# Design review: a minibinder for a DUF357 domain-containing protein

Target sequence: MKDRIPREEIEKWLVKLKAELKKTKPLSKKGEELYRNIEAYIHDTEHFMKEGDFVKAWELVSFAWGLLEAGMELEALKK

Starting binder sequence: MSEEEEEDKKLIKLILIYTLKHFLPIFDDWIEENEGEDDEDDELIREKIEEALEKLENIPNDDPEAAMKVMYELKKELLKN

Predicted complex (target, then binder):
């Protein structure tokens, strides 16, 4: 039975994401939108973790990381 | 096309690329916690994620619907196991 993503790994990546977001500042209105969206996806990740839907939580935390890194590459966000 | 519209379309593609790049490390950590037991299903999942990443890199920045379709198809395959 290897069809479940471990809760502990999702939590590890969620903690890392929160730490990186604390170091991050928006540089523009698009950056502010990305920042708020990252916060919303963190909240949603936590919601689905509580419900035991770890596949959904994995998708959401991965997407939140995608928002952060894309925002940094386009210079809408910075450390 | 304005620079702002070009950036928005590029942003969509970049978000999806970086999202997939984070799928792999989370998945690889899970495999390592199962003491390195790779079976055919685990290897197939990794190959599908890498294939989707390759597809995304080849999709033009001005076609976000094609990029979203790649993500949708990957999600369907991951839910099948």
């Amino acid at each position: 039975m290897k069809d479940r993503i471990p809760r502990e790994e999702i939590e590890k990546w969620l903690v890392k994401l929160k730490a990186e977001l604390k170091k991050t500042k928006p540089l523009s209105k698009k950056g502010e939108e990305l920042y708020r969206n990252i916060e919303a996806y963190i909240h949603d990740t936590e919601h689905f973790m509580k419900e035991g839907d770890f596949v959904k939580a994995w998708e959401l935390v991965s997407f939140a990381w995608g928002l952060l890194e894309a925002g940094m590459e386009l210079e809408a966000l910075k450390k | 096309m304005s620079e702002e519209e070009e950036e928005d379309k590029k942003l969509i593609k970049l978000i999806l690329i970086y999202t997939l790049k984070h799928f792999l490390p989370i998945f690889d950590d899970w495999i390592e916690e199962n003491e390195g037991e790779d079976d055919e299903d685990d290897e197939l999942i990794r190959e599908k994620i890498e294939e989707a990443l390759e597809k995304l890199e080849n999709i033009p920045n001005d076609d976000p619907e094609a990029a979203m379709k790649v993500m949708y198809e990957l999600k369907k395959e991951l839910l099948k196991n």

Every structure and binding outcome described here was predicted computationally rather than measured.

## 1. Leu14→Ile

With Leu14→Ile in the binder, the predicted complex appeared less stable than that of the starting design, the initial baseline. Leu14, in the binder's first helix, had rested against target Ala70, Glu73 and Leu74. The candidate could not be placed reliably, so the cause was uncertain, but isoleucine branches closer to the backbone and may have fitted this patch poorly.

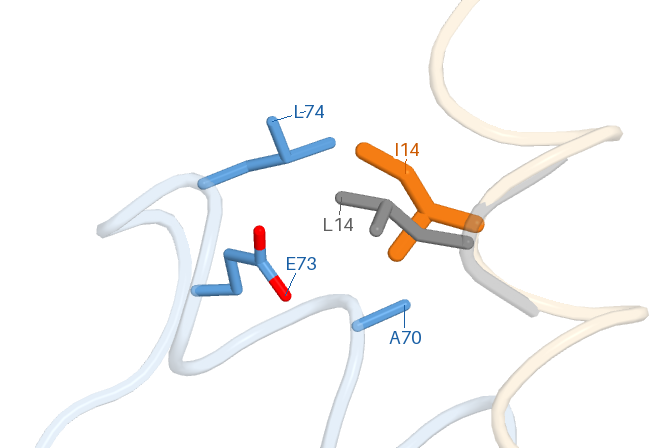
Leu14→Ile beside target Ala70, Glu73 and Leu74, with the old side chain gray, the new one orange and target residues blue. Throughout, dashed lines are the polar contacts of just the one model drawn; the text goes by what most predictions agree on, which may be fewer bonds.

## 2. Asp8→Glu

Asp8→Glu was predicted to make the binder neither tighter nor looser. Either acid reached from the first helix to form a salt bridge with target Lys30, suggesting that side-chain length mattered little. Binder Leu11 also gained contact with that lysine, but the mutation was not kept.

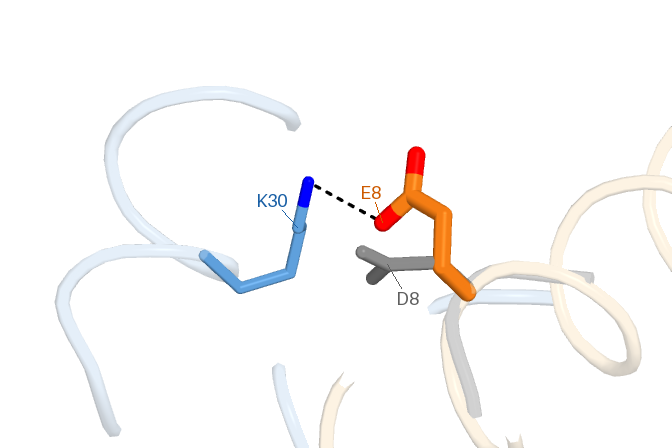
Asp8→Glu beside target Lys30.

## 3. Tyr18→Asn

For Tyr18→Asn, the prediction was weakened binding. The first-helix tyrosine had lain across target Gly66, Glu69, Ala70 and Glu73, hydrogen-bonding to the last. No dependable binding arrangement emerged with asparagine, which was probably too short to cover that surface and still reach the glutamate.

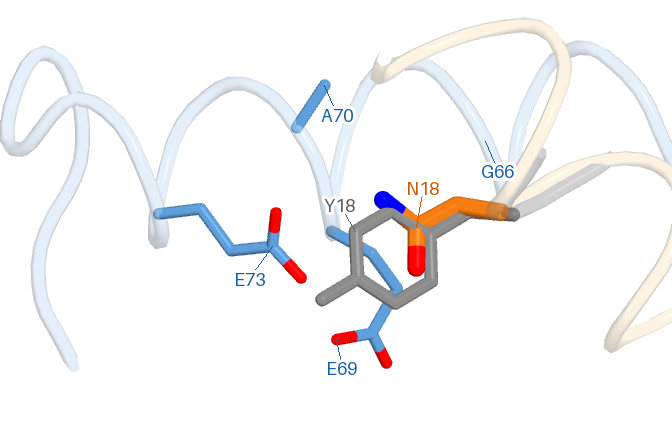
Tyr18→Asn with target Gly66, Glu69, Ala70 and Glu73.

## 4. Leu16→Gly

The Leu16→Gly candidate was modelled as a compromised binder. Leu16 had only grazed target Phe63, which hardly explained why the candidate lacked a reliable placement. Glycine's flexibility may instead have destabilized the first helix, which carried most of the interface.

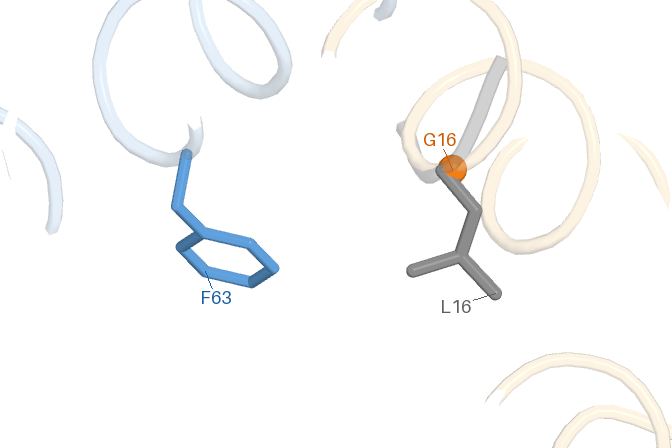
Leu16→Gly overlaid on the baseline's pose, near target Phe63.

## 5. Asp8→Glu, Leu11→Val, Thr19→Ser and Phe23→Ile

Predicted binding after Asp8→Glu, Leu11→Val, Thr19→Ser and Phe23→Ile was weaker, and the complex's geometry was uncertain. Along the first helix, Leu11 had contacted target Leu34, Ala70 and Leu74; Thr19, target Ser62 and Phe63; and Phe23, target Trp58, Glu59 and Ser62. Since Asp8→Glu alone had been neutral, shrinking the other side chains was the likelier cause, though none could be singled out.

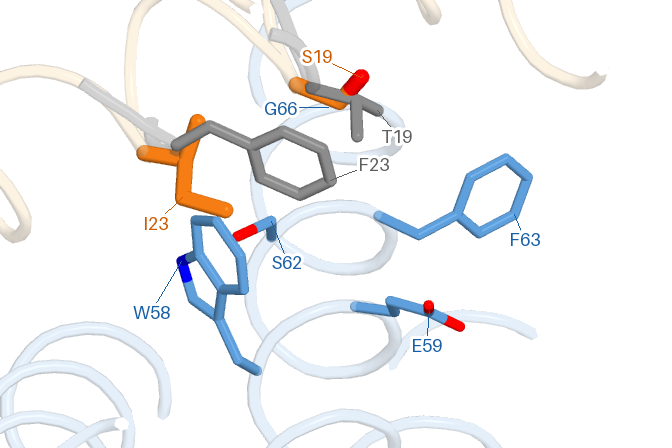
Phe23→Ile and Thr19→Ser overlaid on the baseline's pose, with target Trp58, Glu59, Ser62, Phe63 and Gly66.

## 6. Pro25→Leu

Carrying Pro25→Leu, the modelled complex appeared far more stable, and this candidate became the baseline. Both residues leaned on target Trp13, but leucine restores the backbone hydrogen-bond donor that proline lacks, so it may have regularized the first helix while covering the ring better. Binder Leu11, Phe27 and Asp29 gained packing against target Lys30, Trp58 and Trp13, respectively, while binder His22 lost its packing against target Glu69.

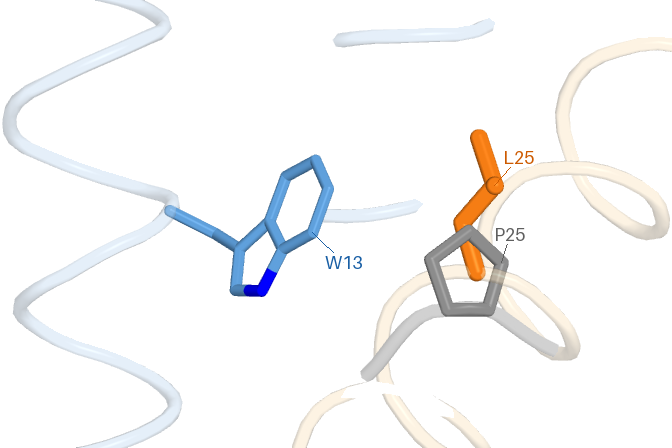
Pro25→Leu beside target Trp13.

## 7. Trp30→Met

Trp30→Met left the binder's expected affinity about level with the new baseline and was not retained. Late in the first helix, tryptophan had spanned target Lys2, Arg4, Ile5, Pro6 and Glu9. Methionine reached all but Lys2, while binder Asp29 lost its packing against target Trp13. A large aromatic side chain seemed unnecessary here.

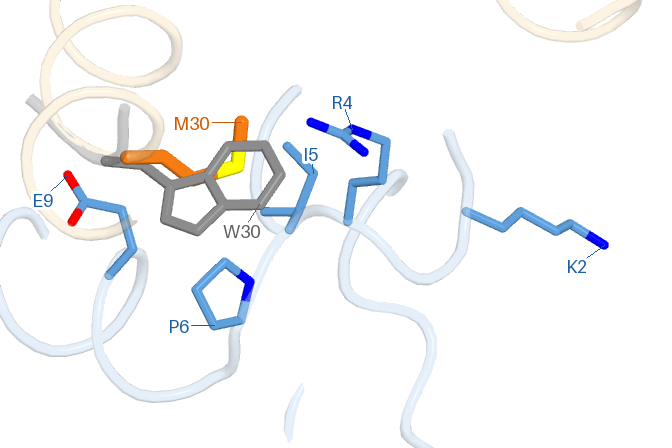
Trp30→Met with target Lys2, Arg4, Ile5, Pro6 and Glu9.

## 8. Asp8→Ser, Asp29→Leu, Glu33→Lys and Asn81→Tyr

For Asp8→Ser, Asp29→Leu, Glu33→Lys and Asn81→Tyr, the prediction was greatly weakened binding, with no trustworthy placement. Binder Asp8 had paired with target Lys30, and binder Asp29 and Glu33 with target Lys12, while the binder's terminal Asn81 had no consistent partner. Removing those salt bridges may have outweighed any relief of repulsion from nearby target Glu9, but the effects could not be separated.

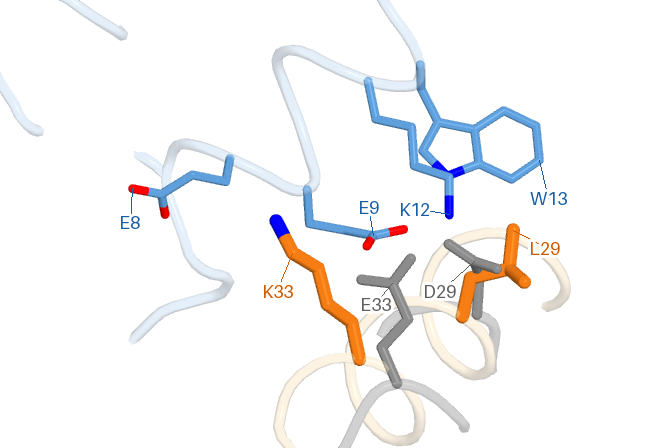
Asp29→Leu and Glu33→Lys overlaid on the baseline's pose, with target Glu8, Glu9, Lys12 and Trp13.

## 9. Leu78→Phe

The Leu78→Phe candidate behaved in the predictions much like the baseline, which stayed in place. Leu78, in the third helix, had brushed target Met1, whereas phenylalanine found no lasting contact. Binder Ile49 also lost contact with target Trp58, so the extra bulk offered no evident benefit.

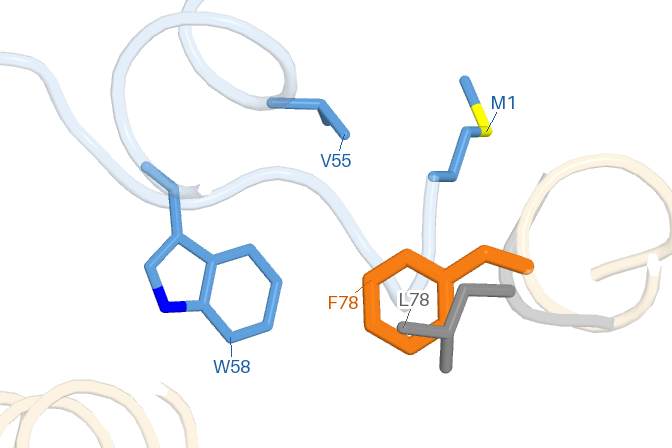
Leu78→Phe with target Met1, Val55 and Trp58.

## 10. Leu11→His

Computed binding after Leu11→His was weaker. Leucine had nestled among target Lys30, Leu34, Ala70 and Leu74, and histidine retained only Leu74. Binder Lys10 and Tyr18 also lost packing against target Leu74 and Glu73, respectively. The flat, polar ring probably matched this largely hydrophobic site poorly.

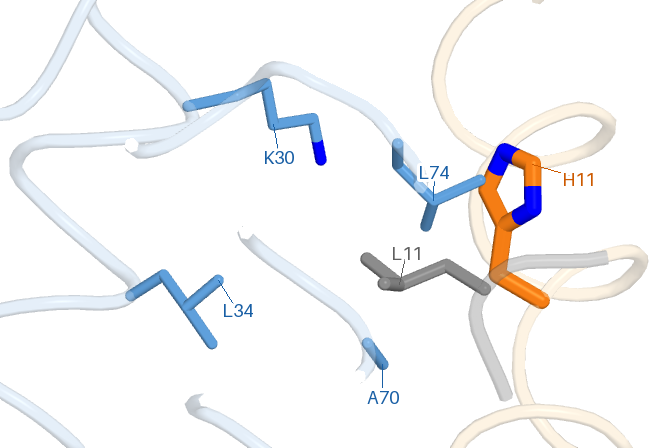
Leu11→His with target Lys30, Leu34, Ala70 and Leu74.

## 11. Asp8→Lys and Ile26→Thr

With Asp8→Lys and Ile26→Thr, the predicted complex appeared far less stable. The charge reversal removed the salt bridge to target Lys30. Threonine kept isoleucine's contacts with target Trp13 and Trp58 and added Glu9, but brought a hydroxyl to an aromatic surface. Binder Phe27 and Ile49 also parted from target Trp58. Either mutation could have been responsible.

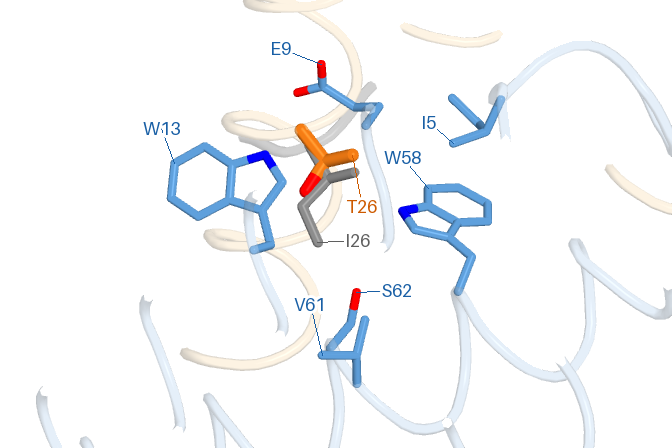
Ile26→Thr with target Ile5, Glu9, Trp13, Trp58, Val61 and Ser62.

## 12. Leu11→Val

Leu11→Val was predicted to make a looser binder. Like histidine, valine held only target Leu74, and binder Lys10 lost its contact with that residue. Hydrophobicity alone therefore seemed insufficient: leucine's length and shape were probably needed to engage target Leu34 and Ala70 as well.

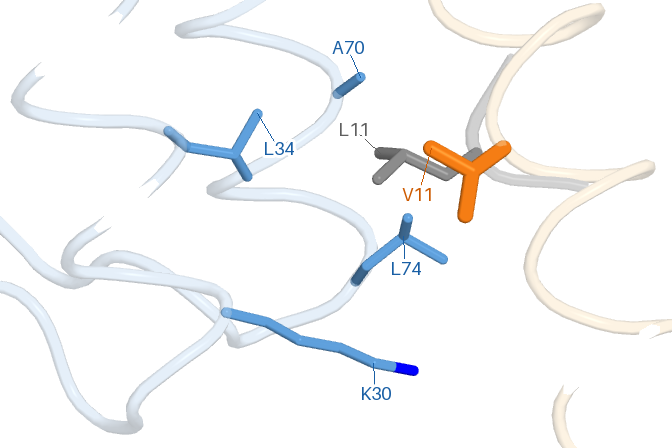
Leu11→Val with target Lys30, Leu34, Ala70 and Leu74.

## 13. Glu4→Gln and Tyr18→Trp

For Glu4→Gln with Tyr18→Trp, the prediction was essentially unchanged binding, and neither was kept. Tryptophan covered target Gly66, Glu69 and Ala70 and preserved the hydrogen bond to Glu73, though not the packing against it. Set against the asparagine result, this suggested a preference for a large aromatic hydrogen-bond donor. Binder position 4, previously without a stable partner, only skimmed target Lys30.

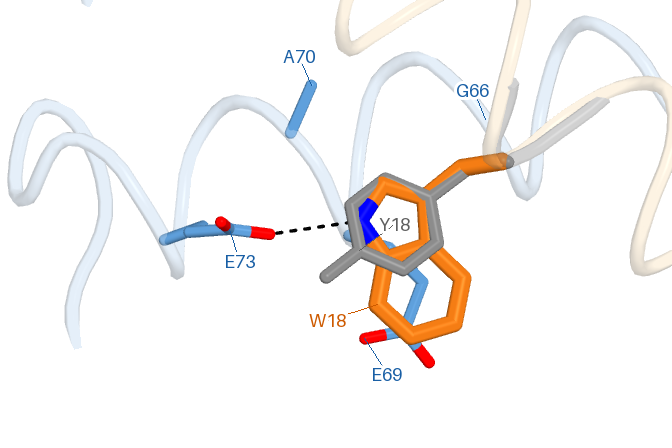
Tyr18→Trp with target Gly66, Glu69, Ala70 and Glu73.

## 14. Leu16→Phe

The Leu16→Phe candidate was modelled as equivalent to the baseline and was not adopted. Phenylalanine turned a glancing contact with target Phe63 into fuller packing. Together with the glycine result, this suggested that position 16 mattered more for supporting the binder's helix than for gripping the target.

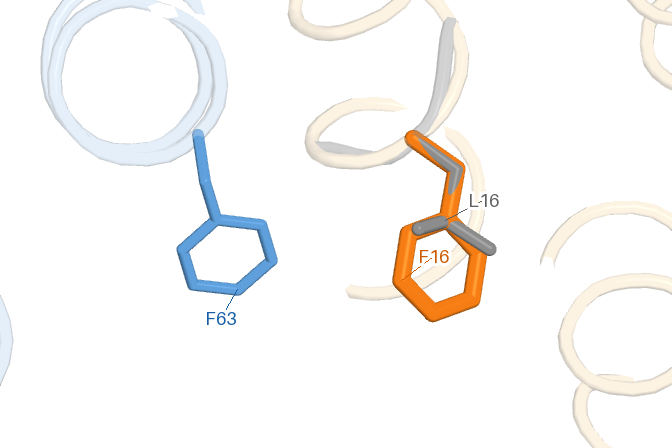
Leu16→Phe beside target Phe63.

## 15. Leu14→Ala, Ile26→Val, Asp29→Glu and Asp42→Leu

Predicted binding after Leu14→Ala, Ile26→Val, Asp29→Glu and Asp42→Leu was much weaker. Ala14 kept target Ala70 but no longer reached Glu73 or Leu74. In the second helix, Leu42 traded a salt bridge with target Lys2 for marginal contact with Arg4. Binder Val26 and Glu29 largely preserved their partners, and His22 gained hydrogen bonds to target Ser62 and Trp65. Lost packing at position 14 was a plausible contributor, but was not isolated.

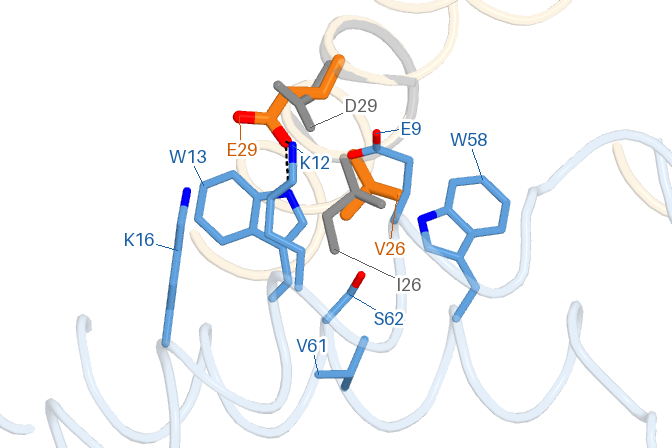
Asp29→Glu and Ile26→Val with target residues including Glu9, Lys12, Trp13 and Trp58.

## 16. Glu4→His, Leu11→Arg, Glu37→Gln and Leu79→Lys

Carrying Glu4→His, Leu11→Arg, Glu37→Gln and Leu79→Lys, the modelled complex appeared far less stable. Arg11 lost target Leu34 and Ala70 and put a positive charge beside target Lys30. Binder positions 4 and 37 had no persistent partners before or after, and position 79 lost a faint contact with target Val55. The result fitted a preference for leucine at position 11, although the other mutations may have contributed.

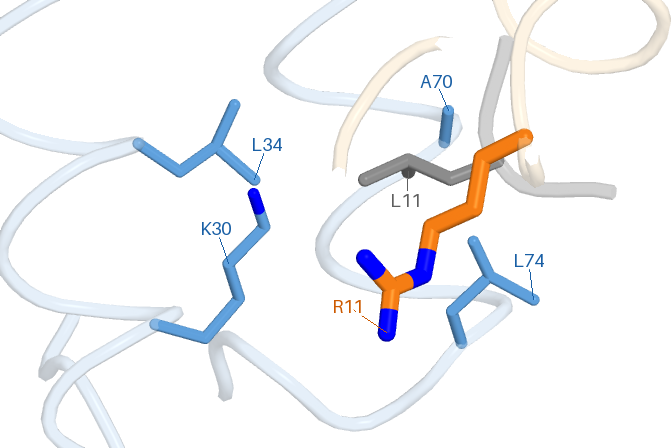
Leu11→Arg with target Lys30, Leu34, Ala70 and Leu74.

## 17. His22→Tyr, Phe27→Leu, Trp30→Met and Asp42→Ile

His22→Tyr, Phe27→Leu, Trp30→Met and Asp42→Ile were together predicted to make a tighter binder, and all entered the baseline. In the first helix, Tyr22 kept histidine's contacts with target Ser62 and Trp65 and its hydrogen bond to Glu69, while adding packing against target Trp13 and Glu69. Ile42 exchanged the salt bridge to target Lys2 for packing against Arg4.

These gains may have outweighed the losses: Leu27 only grazed target Trp58, Met30 missed target Lys2 and Arg4, and binder Lys75 lost its salt bridge to target Glu59. Only Trp30→Met had been tried alone, with a neutral result, so no single mutation could be credited.

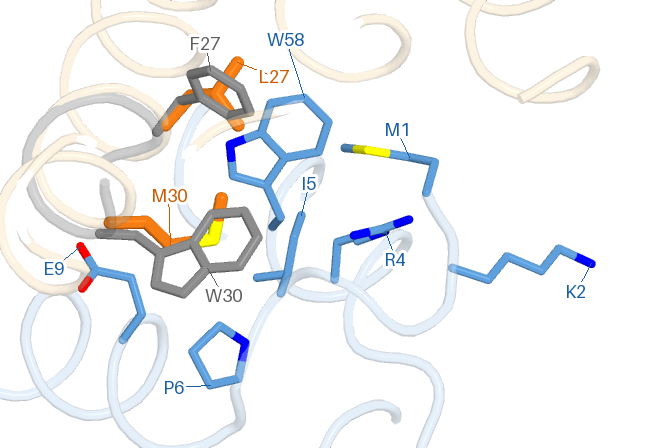
Trp30→Met and Phe27→Leu with target residues including Arg4, Ile5, Pro6, Glu9 and Trp58.

## 18. Glu7→Ser and Phe23→Leu

For Glu7→Ser with Phe23→Leu, the prediction was about the same binding, so the baseline stood. Position 7 remained at the fringe of target Leu74. Leu23 lost target Glu59 but stayed against Trp58 and Ser62, with backbone hydrogen bonds to both. An aromatic ring thus seemed dispensable at position 23.

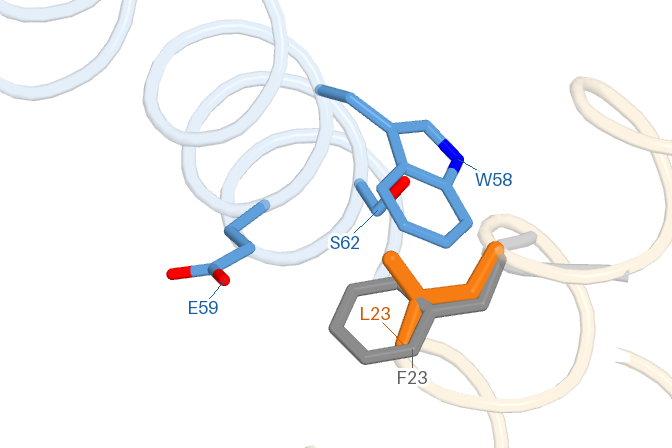
Phe23→Leu with target Trp58, Glu59 and Ser62.

## 19. Asp41→Val and Leu78→Ile

The candidate with Asp41→Val and Leu78→Ile was modelled as an improved binder, and both mutations were kept. In the second helix, Val41 settled against target Met1 and Arg4, where aspartate had made no stable contact, and binder Asp39 gained packing against that arginine. Position 78, by then resting on target Trp58, kept that contact. Better coverage of the target's N-terminus was a plausible explanation, but the mutations were not tested separately.

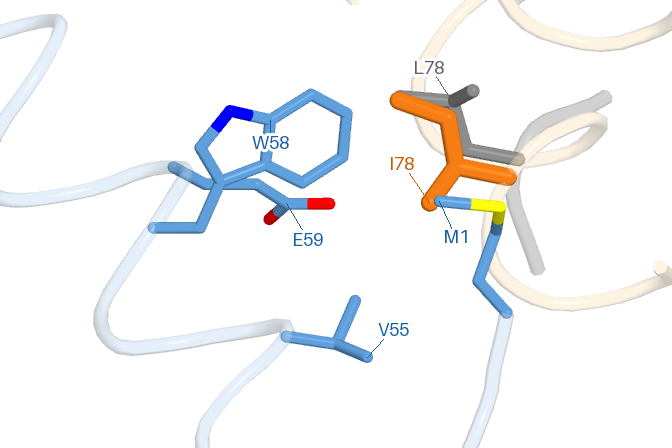
Leu78→Ile with target Met1, Val55, Trp58 and Glu59.

## The resulting design

Candidate 19 was the best overall, with far better predicted binding than the start. It carried Pro25→Leu from candidate 6; His22→Tyr, Phe27→Leu, Trp30→Met and Asp42→Ile from candidate 17; and its own Asp41→Val and Leu78→Ile.

Final binder sequence: MSEEEEEDKKLIKLILIYTLKYFLLILDDMIEENEGEDDEVIELIREKIEEALEKLENIPNDDPEAAMKVMYELKKEILKN

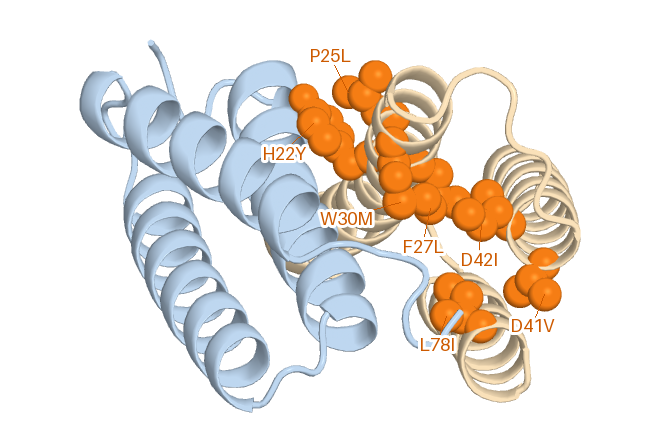
The final complex, with the target pale blue, the binder pale orange and side chains changed from the start as orange spheres.

## What this target wants from a binder

The predictions favored an interface carried by the binder's first helix. Leucine suited positions 11 and 14, around target Ala70 and Leu74, while binder Ile15 and Thr19 covered target Phe63. Aromatic hydrogen-bond donors at 18 and 22 met target Glu73 and Glu69, respectively. Hydrophobic side chains at 23, 25, 26 and 27 covered target Trp13 and Trp58, with leucine in place of proline at 25 giving the clearest single gain.

At the edges, the favored designs kept acids at 8, 29 and 33 opposite target Lys30 and Lys12. Nonpolar residues at 41 and 42 engaged the target's N-terminus, although they, like Tyr22, were supported only in combination with other mutations.

The predictions argued against proline or glycine within the first helix's binding stretch, shorter or polar residues at 11, isoleucine at 14 and a small residue at 18. Less directly, they also disfavored removing or reversing the charges that paired with target Lys30 and Lys12.